# Mutating a minibinder against a DUF4154 domain

The target is a DUF4154 domain-containing protein from Sphingomonadales.

Target sequence: MRATRLFFALCAVAVSVPSASAGTGRQASEDAVKAAFLPKFVRYIELPASVRPEAGQPFYLCVIGRDPFGQGLDRAAANEIVDGRPIAVRRFANADAAAVTGCHAAYVAGTNAQQTTQILATLRRQPTLTITDSRWGQPRGMIHFAVEGARVRFHIDDAAAAGDGIGISSRLLALAVDVKQRPQ

Starting binder: DRDRRRYYRELRRFFPDMDDDIVYLLYLAFNPNGEWTRAERADLLRIRRRYYRFRDRYRRRRRAA

Computed backbone of the complex, before any changes:
Amino acid sequence: MRATRLFFALCAVAVSVPSASAGTGRQASEDAVKAAFLPKFVRYIELPASVRPEAGQPFYLCVIGRDPFGQGLDRAAANEIVDGRPIAVRRFANADAAAVTGCHAAYVAGTNAQQTTQILATLRRQPTLTITDSRWGQPRGMIHFAVEGARVRFHIDDAAAAGDGIGISSRLLALAVDVKQRPQ
Amino acid sequence: DRDRRRYYRELRRFFPDMDDDIVYLLYLAFNPNGEWTRAERADLLRIRRRYYRFRDRYRRRRRAA
Repeated sequence: MRATRLFFALCAVAVSVPSASAGTGRQASEDAVKAAFLPKFVRYIELPASVRPEAGQPFYLCVIGRDPFGQGLDRAAANEIVDGRPIAVRRFANADAAAVTGCHAAYVAGTNAQQTTQILATLRRQPTLTITDSRWGQPRGMIHFAVEGARVRFHIDDAAAAGDGIGISSRLLALAVDVKQRPQ
Repeated sequence: DRDRRRYYRELRRFFPDMDDDIVYLLYLAFNPNGEWTRAERADLLRIRRRYYRFRDRYRRRRRAA
């Protein structure tokens, strides 16, 4: 007779299974693609003479507010030389007008839509290429990232760029989902 | 590596005059394996039409100048 079944307390060893989220993996891939786009946008714009980099000055690509890219953006930017100039990545938590005056291009991602709009308004004091992202809300700069069918796409407001004297190459315009045309 | 080179060649045949930088961005945005879905193919066709439309306008303006 029967039966040394030790009731092992089935306190299963709590194997902490990392909760892998499909959304997290998809977002990391999207951010890597956006990080590759940002330095290329700098290559395909023309700034007005009043704000072009001076001799020995880099192109300043700014990230204002949220930074989803981390060092991946710095690595992507390090691969680019534009008109004999490197791209320098700069990061700001907010748009302090004095601090962001040197930005030639800016990725703008406030903590909410209101802050994004405020940062964009500050940047309009000078010709700066503004880039926004539908991930952070509806406010739009001159280039606005959107994801369609798991692909990174973007809209271009060429009318807004023209209003600040910024030229955008037709080669980049061709890639946009749509283009808000500049006045003739 | 091998797939990337094949994908670039196929994308290059679809966009014969496009910059290497732009072809690379299309690669990143659409299909790293070189096979396009029906929706992706439609979008690439729209991009191609727009690209050559802009190029044709540029060529006409240069001749007129």

All structures and binding effects described here come from computer modelling, not from measurement.

## Helix 2 and the loop that follows

The first trial is L25A. Leu25, in the binder's helix 2, packs against target Phe37 and Lys40. The variant scores far below the starting design, which remains the reference, the best design so far and the basis for each new trial. The model cannot place the variant on the target with confidence. Alanine is probably too short to cover the phenylalanine ring and the hydrocarbon stretch of the lysine.

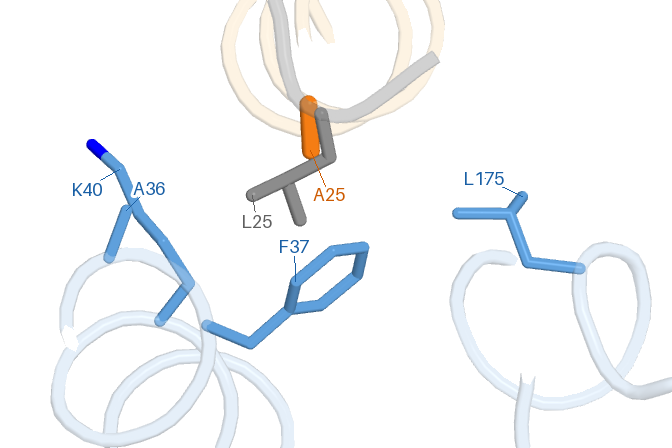
L25A, laid onto the reference pose near target Ala36, Phe37, Lys40 and Leu175, with the old side chain gray, the new one orange and target residues blue. Throughout, dashed lines are the polar contacts of just the one model drawn; the discussion ignores those that don't recur across predictions.

L25V+A29V changes Leu25 together with Ala29, which lies one turn along the helix and only grazes target Phe37, Arg151 and Val152. Predicted binding is weaker, and the pair is dropped. Again no reliable pose emerges. Valine has less reach than leucine, and its branching next to the backbone suits helices poorly, but the loss cannot be assigned to either position alone.

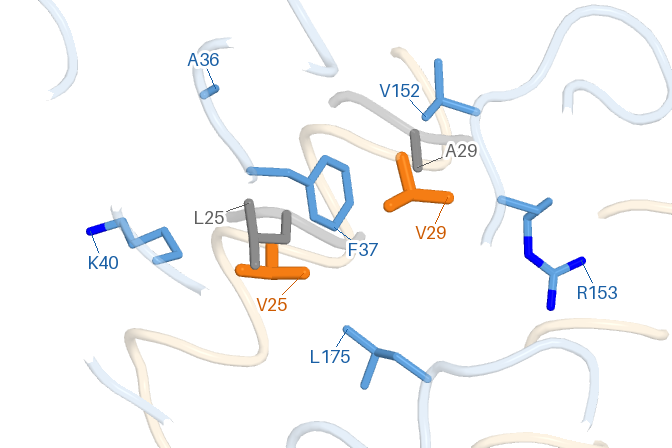
L25V+A29V, laid onto the reference pose, with target Phe37, Lys40, Val152 and Leu175 among the residues drawn.

N31D puts a negative charge in the loop after helix 2, where Asn31 has no lasting contact with the target. Predicted affinity is essentially unchanged, so asparagine stays. Asp31 finds no steady partner either, which probably explains why the charge matters so little.

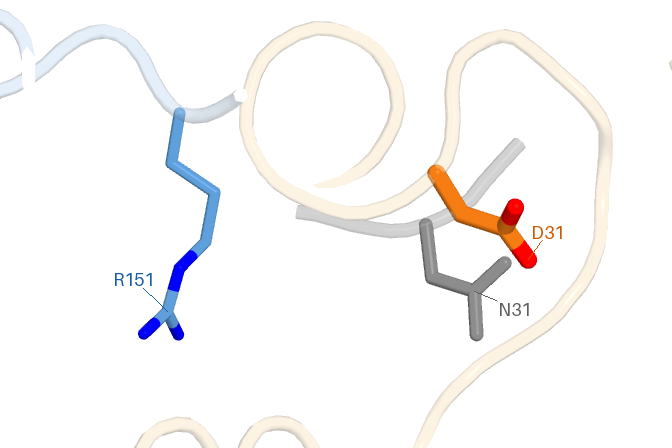
N31D, shown with target Arg151.

A29W replaces the lightly touching Ala29 with the largest side chain. The variant scores level with the reference and is not kept. Trp29 packs against target Phe37, Arg151, Phe154 and Leu175 and hydrogen-bonds to the backbone of Val152. Elsewhere, binder Met18 and Ile22 meet target Arg171, but binder Leu28 leaves target Val33 and binder Asp21 comes near the like-charged target Glu80. There is room for bulk here, though the gains and costs may cancel.

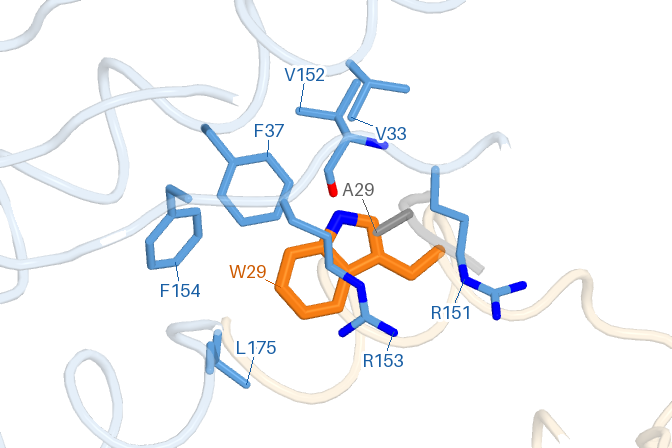
A29W among target Val33, Phe37, Arg151, Val152, Arg153, Phe154 and Leu175.

## The surface around target Tyr44 and Arg171

D19Q+D21L removes two acidic side chains from the binder. Asp19, in the loop before helix 2, hydrogen-bonds to target Tyr44 and forms a salt bridge with Arg171. Asp21, in the helix, packs on target Lys40 and Tyr44 and forms salt bridges with Lys40 and Arg43. Predicted affinity falls sharply, and both aspartates are retained. The variant has no dependable pose, plausibly because neutral side chains cannot pair with this positively charged surface.

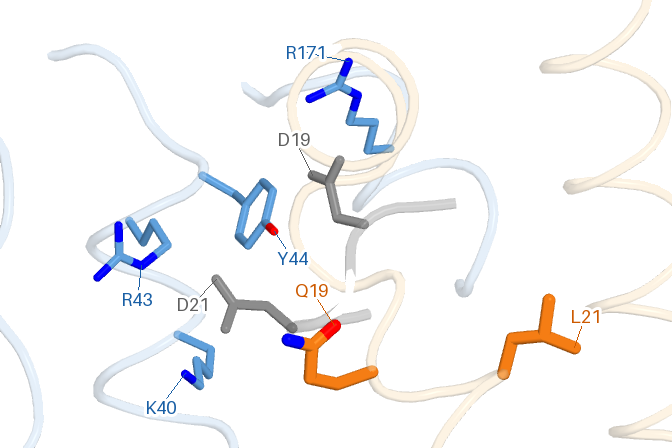
D19Q+D21L, laid onto the reference pose beside target Lys40, Arg43, Tyr44 and Arg171.

Y51W enlarges a ring in the binder's helix 3, where Tyr51 rests on target Arg171 and Ala174. By the score there is little to choose between the two, and tyrosine stays. Trp51 keeps those partners and also reaches Ser170. Either ring seems able to cover this patch.

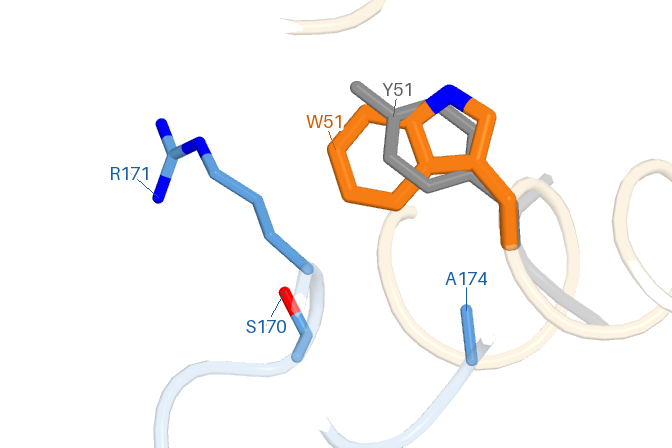
Y51W with target Ser170, Arg171 and Ala174.

D21L now comes alone, leaving Asp19 intact while replacing the partner of target Lys40 and Arg43. It is far inferior by the score and is discarded. The model again fails to settle on a pose. Leucine could in principle pack against Lys40 and Tyr44, so the missing charge is the likely problem. This mutation is enough to cause a large loss, which leaves the effect of D19Q in the earlier pair unknown.

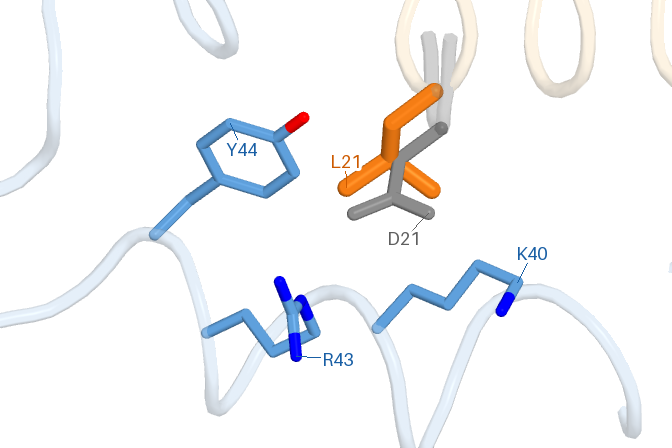
D21L beside target Lys40, Arg43 and Tyr44.

## The loops, helix 3 and the C-terminal tail

P32L+R63F introduces hydrophobic side chains in the loop after helix 2 and in the binder's tail. Neither Pro32 nor Arg63 touches the target consistently. Predicted binding is stronger, and this variant becomes the reference. Leu32 and Phe63 make no steady contacts at this stage either, but the pose shifts: binder Ala29 forms a backbone-to-backbone hydrogen bond with target Val152, and binder Tyr58 packs on target Ser170. The benefit may be indirect, through a freer loop backbone or a less positive tail, and neither mutation can be credited separately.

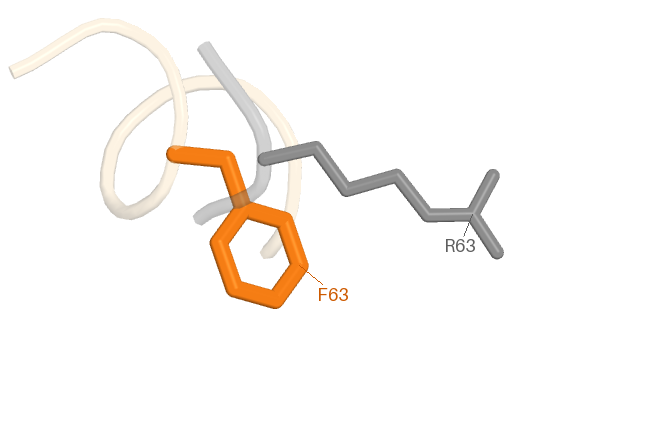
R63F, with no target residue close enough to be drawn.

M18E+E40D adds one acid and shortens another. Binder Met18, in the loop before helix 2, only brushes target Leu175, while binder Glu40, in helix 3, packs on target Arg151. Predicted affinity decreases, so neither mutation is carried forward. Glu18 forms a salt bridge with target Arg171 and Asp40 with Arg151, and binder Ile47 gains contact with target Leu175. However, Arg151 loses its packing with binder Phe30 and its salt bridge with binder Asp43. The new pairings may be worth less than those they displace, although the share of each mutation is unclear.

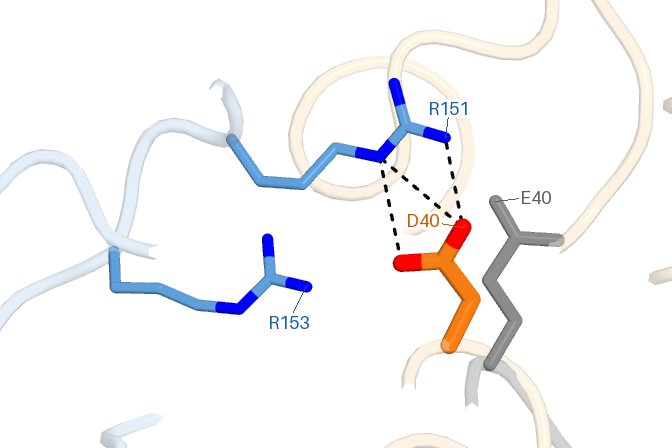
E40D near target Arg151 and Arg153.

R62D reverses a charge in the tail, where Arg62 has no regular target partner. The variant scores above the reference and takes its place. Asp62 forms a salt bridge with target Arg171, and binder Ala65 now packs on target Arg43, while binder Leu25 loses contact with target Ala36 and binder Arg50 with target Ala174. An acid probably helps draw this arginine-rich tail onto a surface that is itself positive.

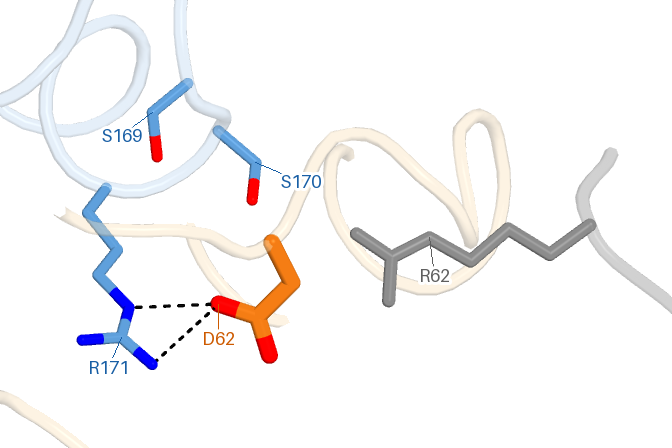
R62D, with the earlier binder laid onto the new pose beside target Ser169, Ser170 and Arg171.

N33R adds a positive charge to the loop after helix 2, in place of an asparagine with no steady target contact. Predicted binding barely moves, and the reference stands. Arg33 lies near target Arg26, a like charge. Any repulsion appears small, perhaps because both side chains can turn toward water.

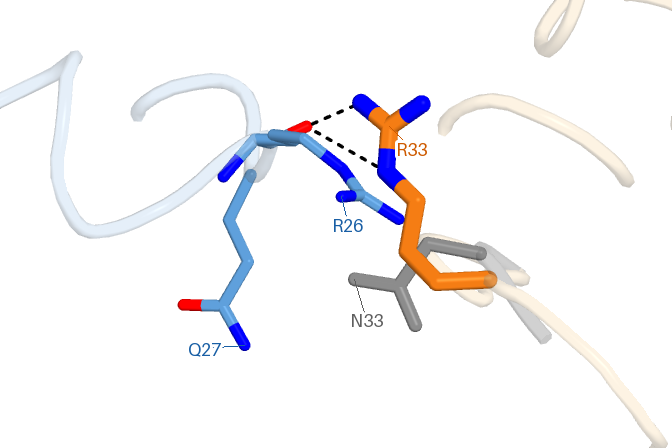
N33R near target Arg26 and Gln27.

R55D reverses a charge in helix 3, where Arg55 makes only glancing contact with target Ser170. Predicted affinity falls, and arginine is kept. Asp55 has no steady partner, and other pairings rearrange. Binder Glu40 engages target Arg151, binder Asp43 switches from Arg151 to Arg153, and binder Arg61 loses its salt bridge with target Asp158. That loss, or aspartate's poor fit in a helix, may be the cause. Making the binder more acidic is evidently not enough in itself.

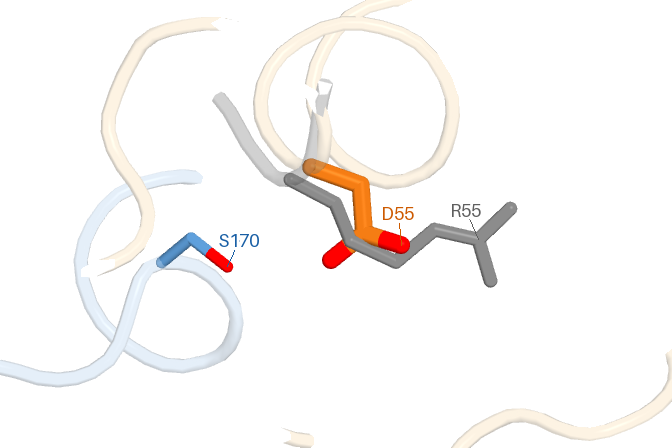
R55D with target Ser170.

A65R lengthens the binder's terminal residue. Ala65 packs on target Arg43 and hydrogen-bonds to it through the backbone. Predicted affinity rises, making this the new reference. Arg65 keeps those interactions and adds packing and a salt bridge with target Asp83, while binder Phe63 loses contact with target Glu46. With the backbone already held, the long side chain can probably reach the acid at little cost. A positive charge can therefore suit this target where it has a specific partner.

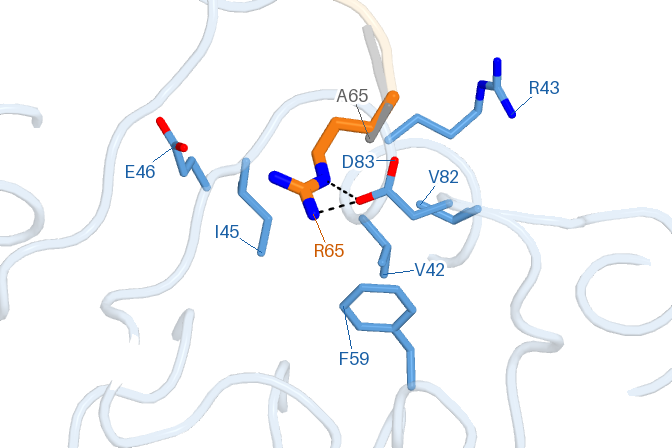
A65R, with target Arg43, Glu46, Val82 and Asp83 among the residues drawn.

## Helix 2 and the loop that precedes it

L25M offers a longer, more flexible side chain where Leu25 packs on target Phe37 and Lys40. The variant scores about the same as the reference, so leucine remains. Met25 keeps those partners and extends to target Phe41, Tyr44 and Leu175, and in a shifted pose binder Leu28 meets Phe37. Set beside the alanine and valine variants, this suggests that the site needs about leucine's reach, with no clear reward for more.

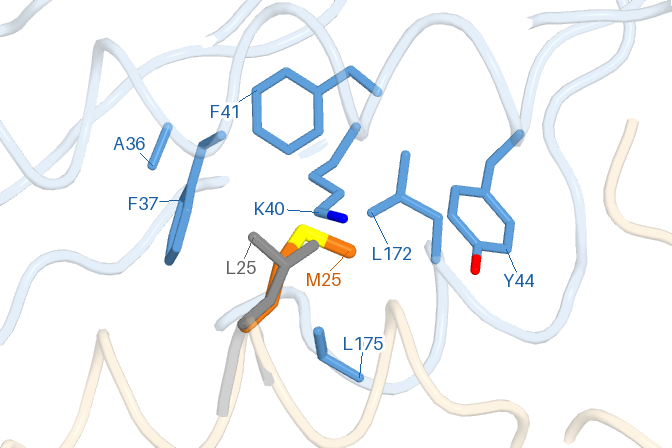
L25M, with target Phe37, Lys40, Phe41, Tyr44 and Leu175 among the residues drawn.

F30Y adds a hydroxyl to Phe30, the helix 2 ring that lies against target Arg151. The variant is inferior by the score and is set aside. Tyr30 still packs on Arg151, and both packs on and hydrogen-bonds to target Arg153. The pose shifts, however. Binder Ala29 loses its backbone bond to target Val152, and binder Met18 and Phe54 leave target Arg171 and Ser170, respectively. Binder Tyr58 gains target Ser170 and binder Phe63 regains target Glu46, but accommodating the hydroxyl seems to cost more than it returns.

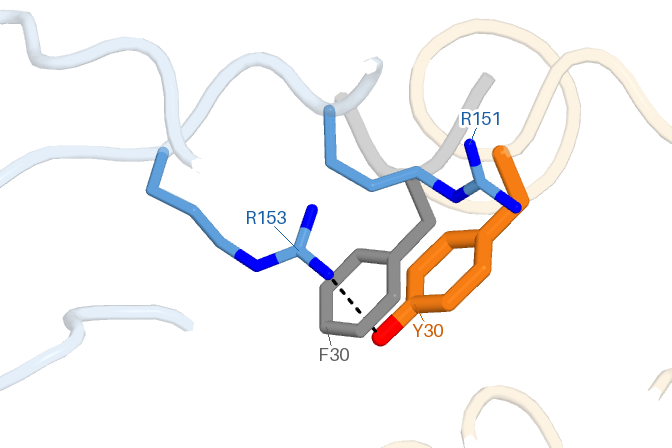
F30Y with target Arg151 and Arg153.

D19Y puts an aromatic ring in place of Asp19, which packs on and hydrogen-bonds to target Tyr44 and forms a salt bridge with Arg171. Predicted binding is much weaker, and the reference holds. Tyr19 merely packs against Arg171, and binder Met18 and Phe54 lose their contacts with target Arg171 and Ser170. New hydrogen bonds, from binder Asp21 to target Tyr44 and from binder Arg50 to the backbone of target Val177, apparently do not compensate. A small acid seems well suited to linking Tyr44 and Arg171.

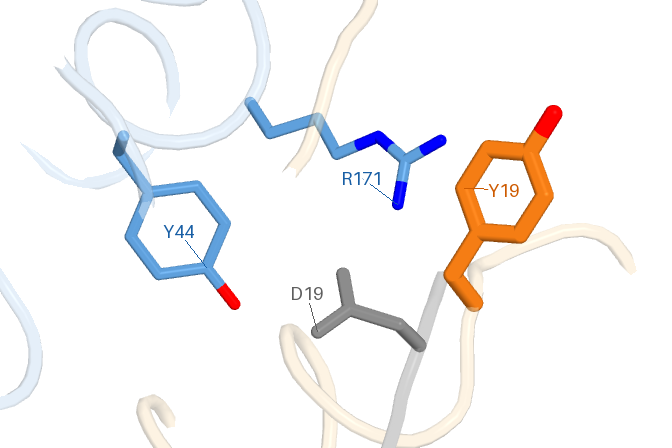
D19Y with target Tyr44 and Arg171.

## What this target wants from a binder

The best design overall carries P32L+R63F+R62D+A65R. It scores far above the starting design, and its interface is predicted with confidence.

Final binder: DRDRRRYYRELRRFFPDMDDDIVYLLYLAFNLNGEWTRAERADLLRIRRRYYRFRDRYRRRDFAR

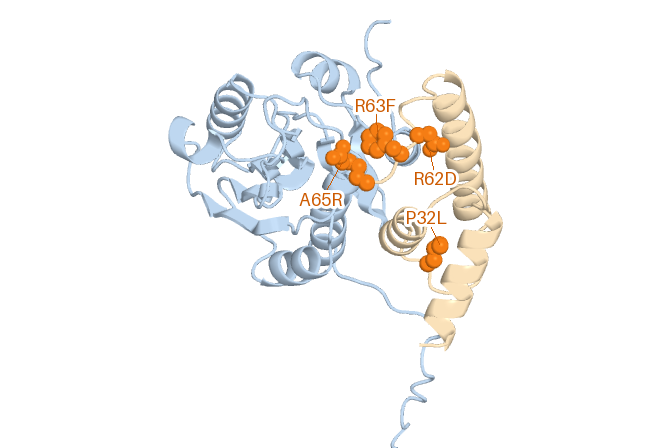
The final complex, with the target pale blue, the binder pale orange and the side chains that differ from the start as orange spheres.

The predictions favor a hydrophobic center bordered by well-placed charges. Binder position 25 needs a side chain like leucine or methionine against target Phe37 and Lys40. Position 21 favors an acid facing target Lys40 and Arg43, and position 19 an acid linking target Tyr44 and Arg171. Phenylalanine is preferred over tyrosine at 30, whereas tyrosine and tryptophan do equally well at 51. Binder Ile22 and Phe54 also pack against the target, but their importance is untested.

All the retained mutations lie in loops, mostly in the tail. There the predictions favor aspartate at 62 for target Arg171 and arginine at 65 for target Asp83. In the final model, binder Phe63 packs on target Tyr44, Ile45, Ile168 and Ser169, though it was only ever introduced together with Leu32. Binder Arg61 pairs with target Asp158 and hydrogen-bonds along target residues 168 to 170.

The models argue against shortening Leu25, replacing Asp19 or Asp21 with bulky neutral residues, and placing an unpartnered acid at 55. They show no gain from extra bulk at 29 or new charges at 31 and 33. Above all, they favor additions that leave the central packing and key salt bridges intact, since a new contact can be outweighed by those it disturbs.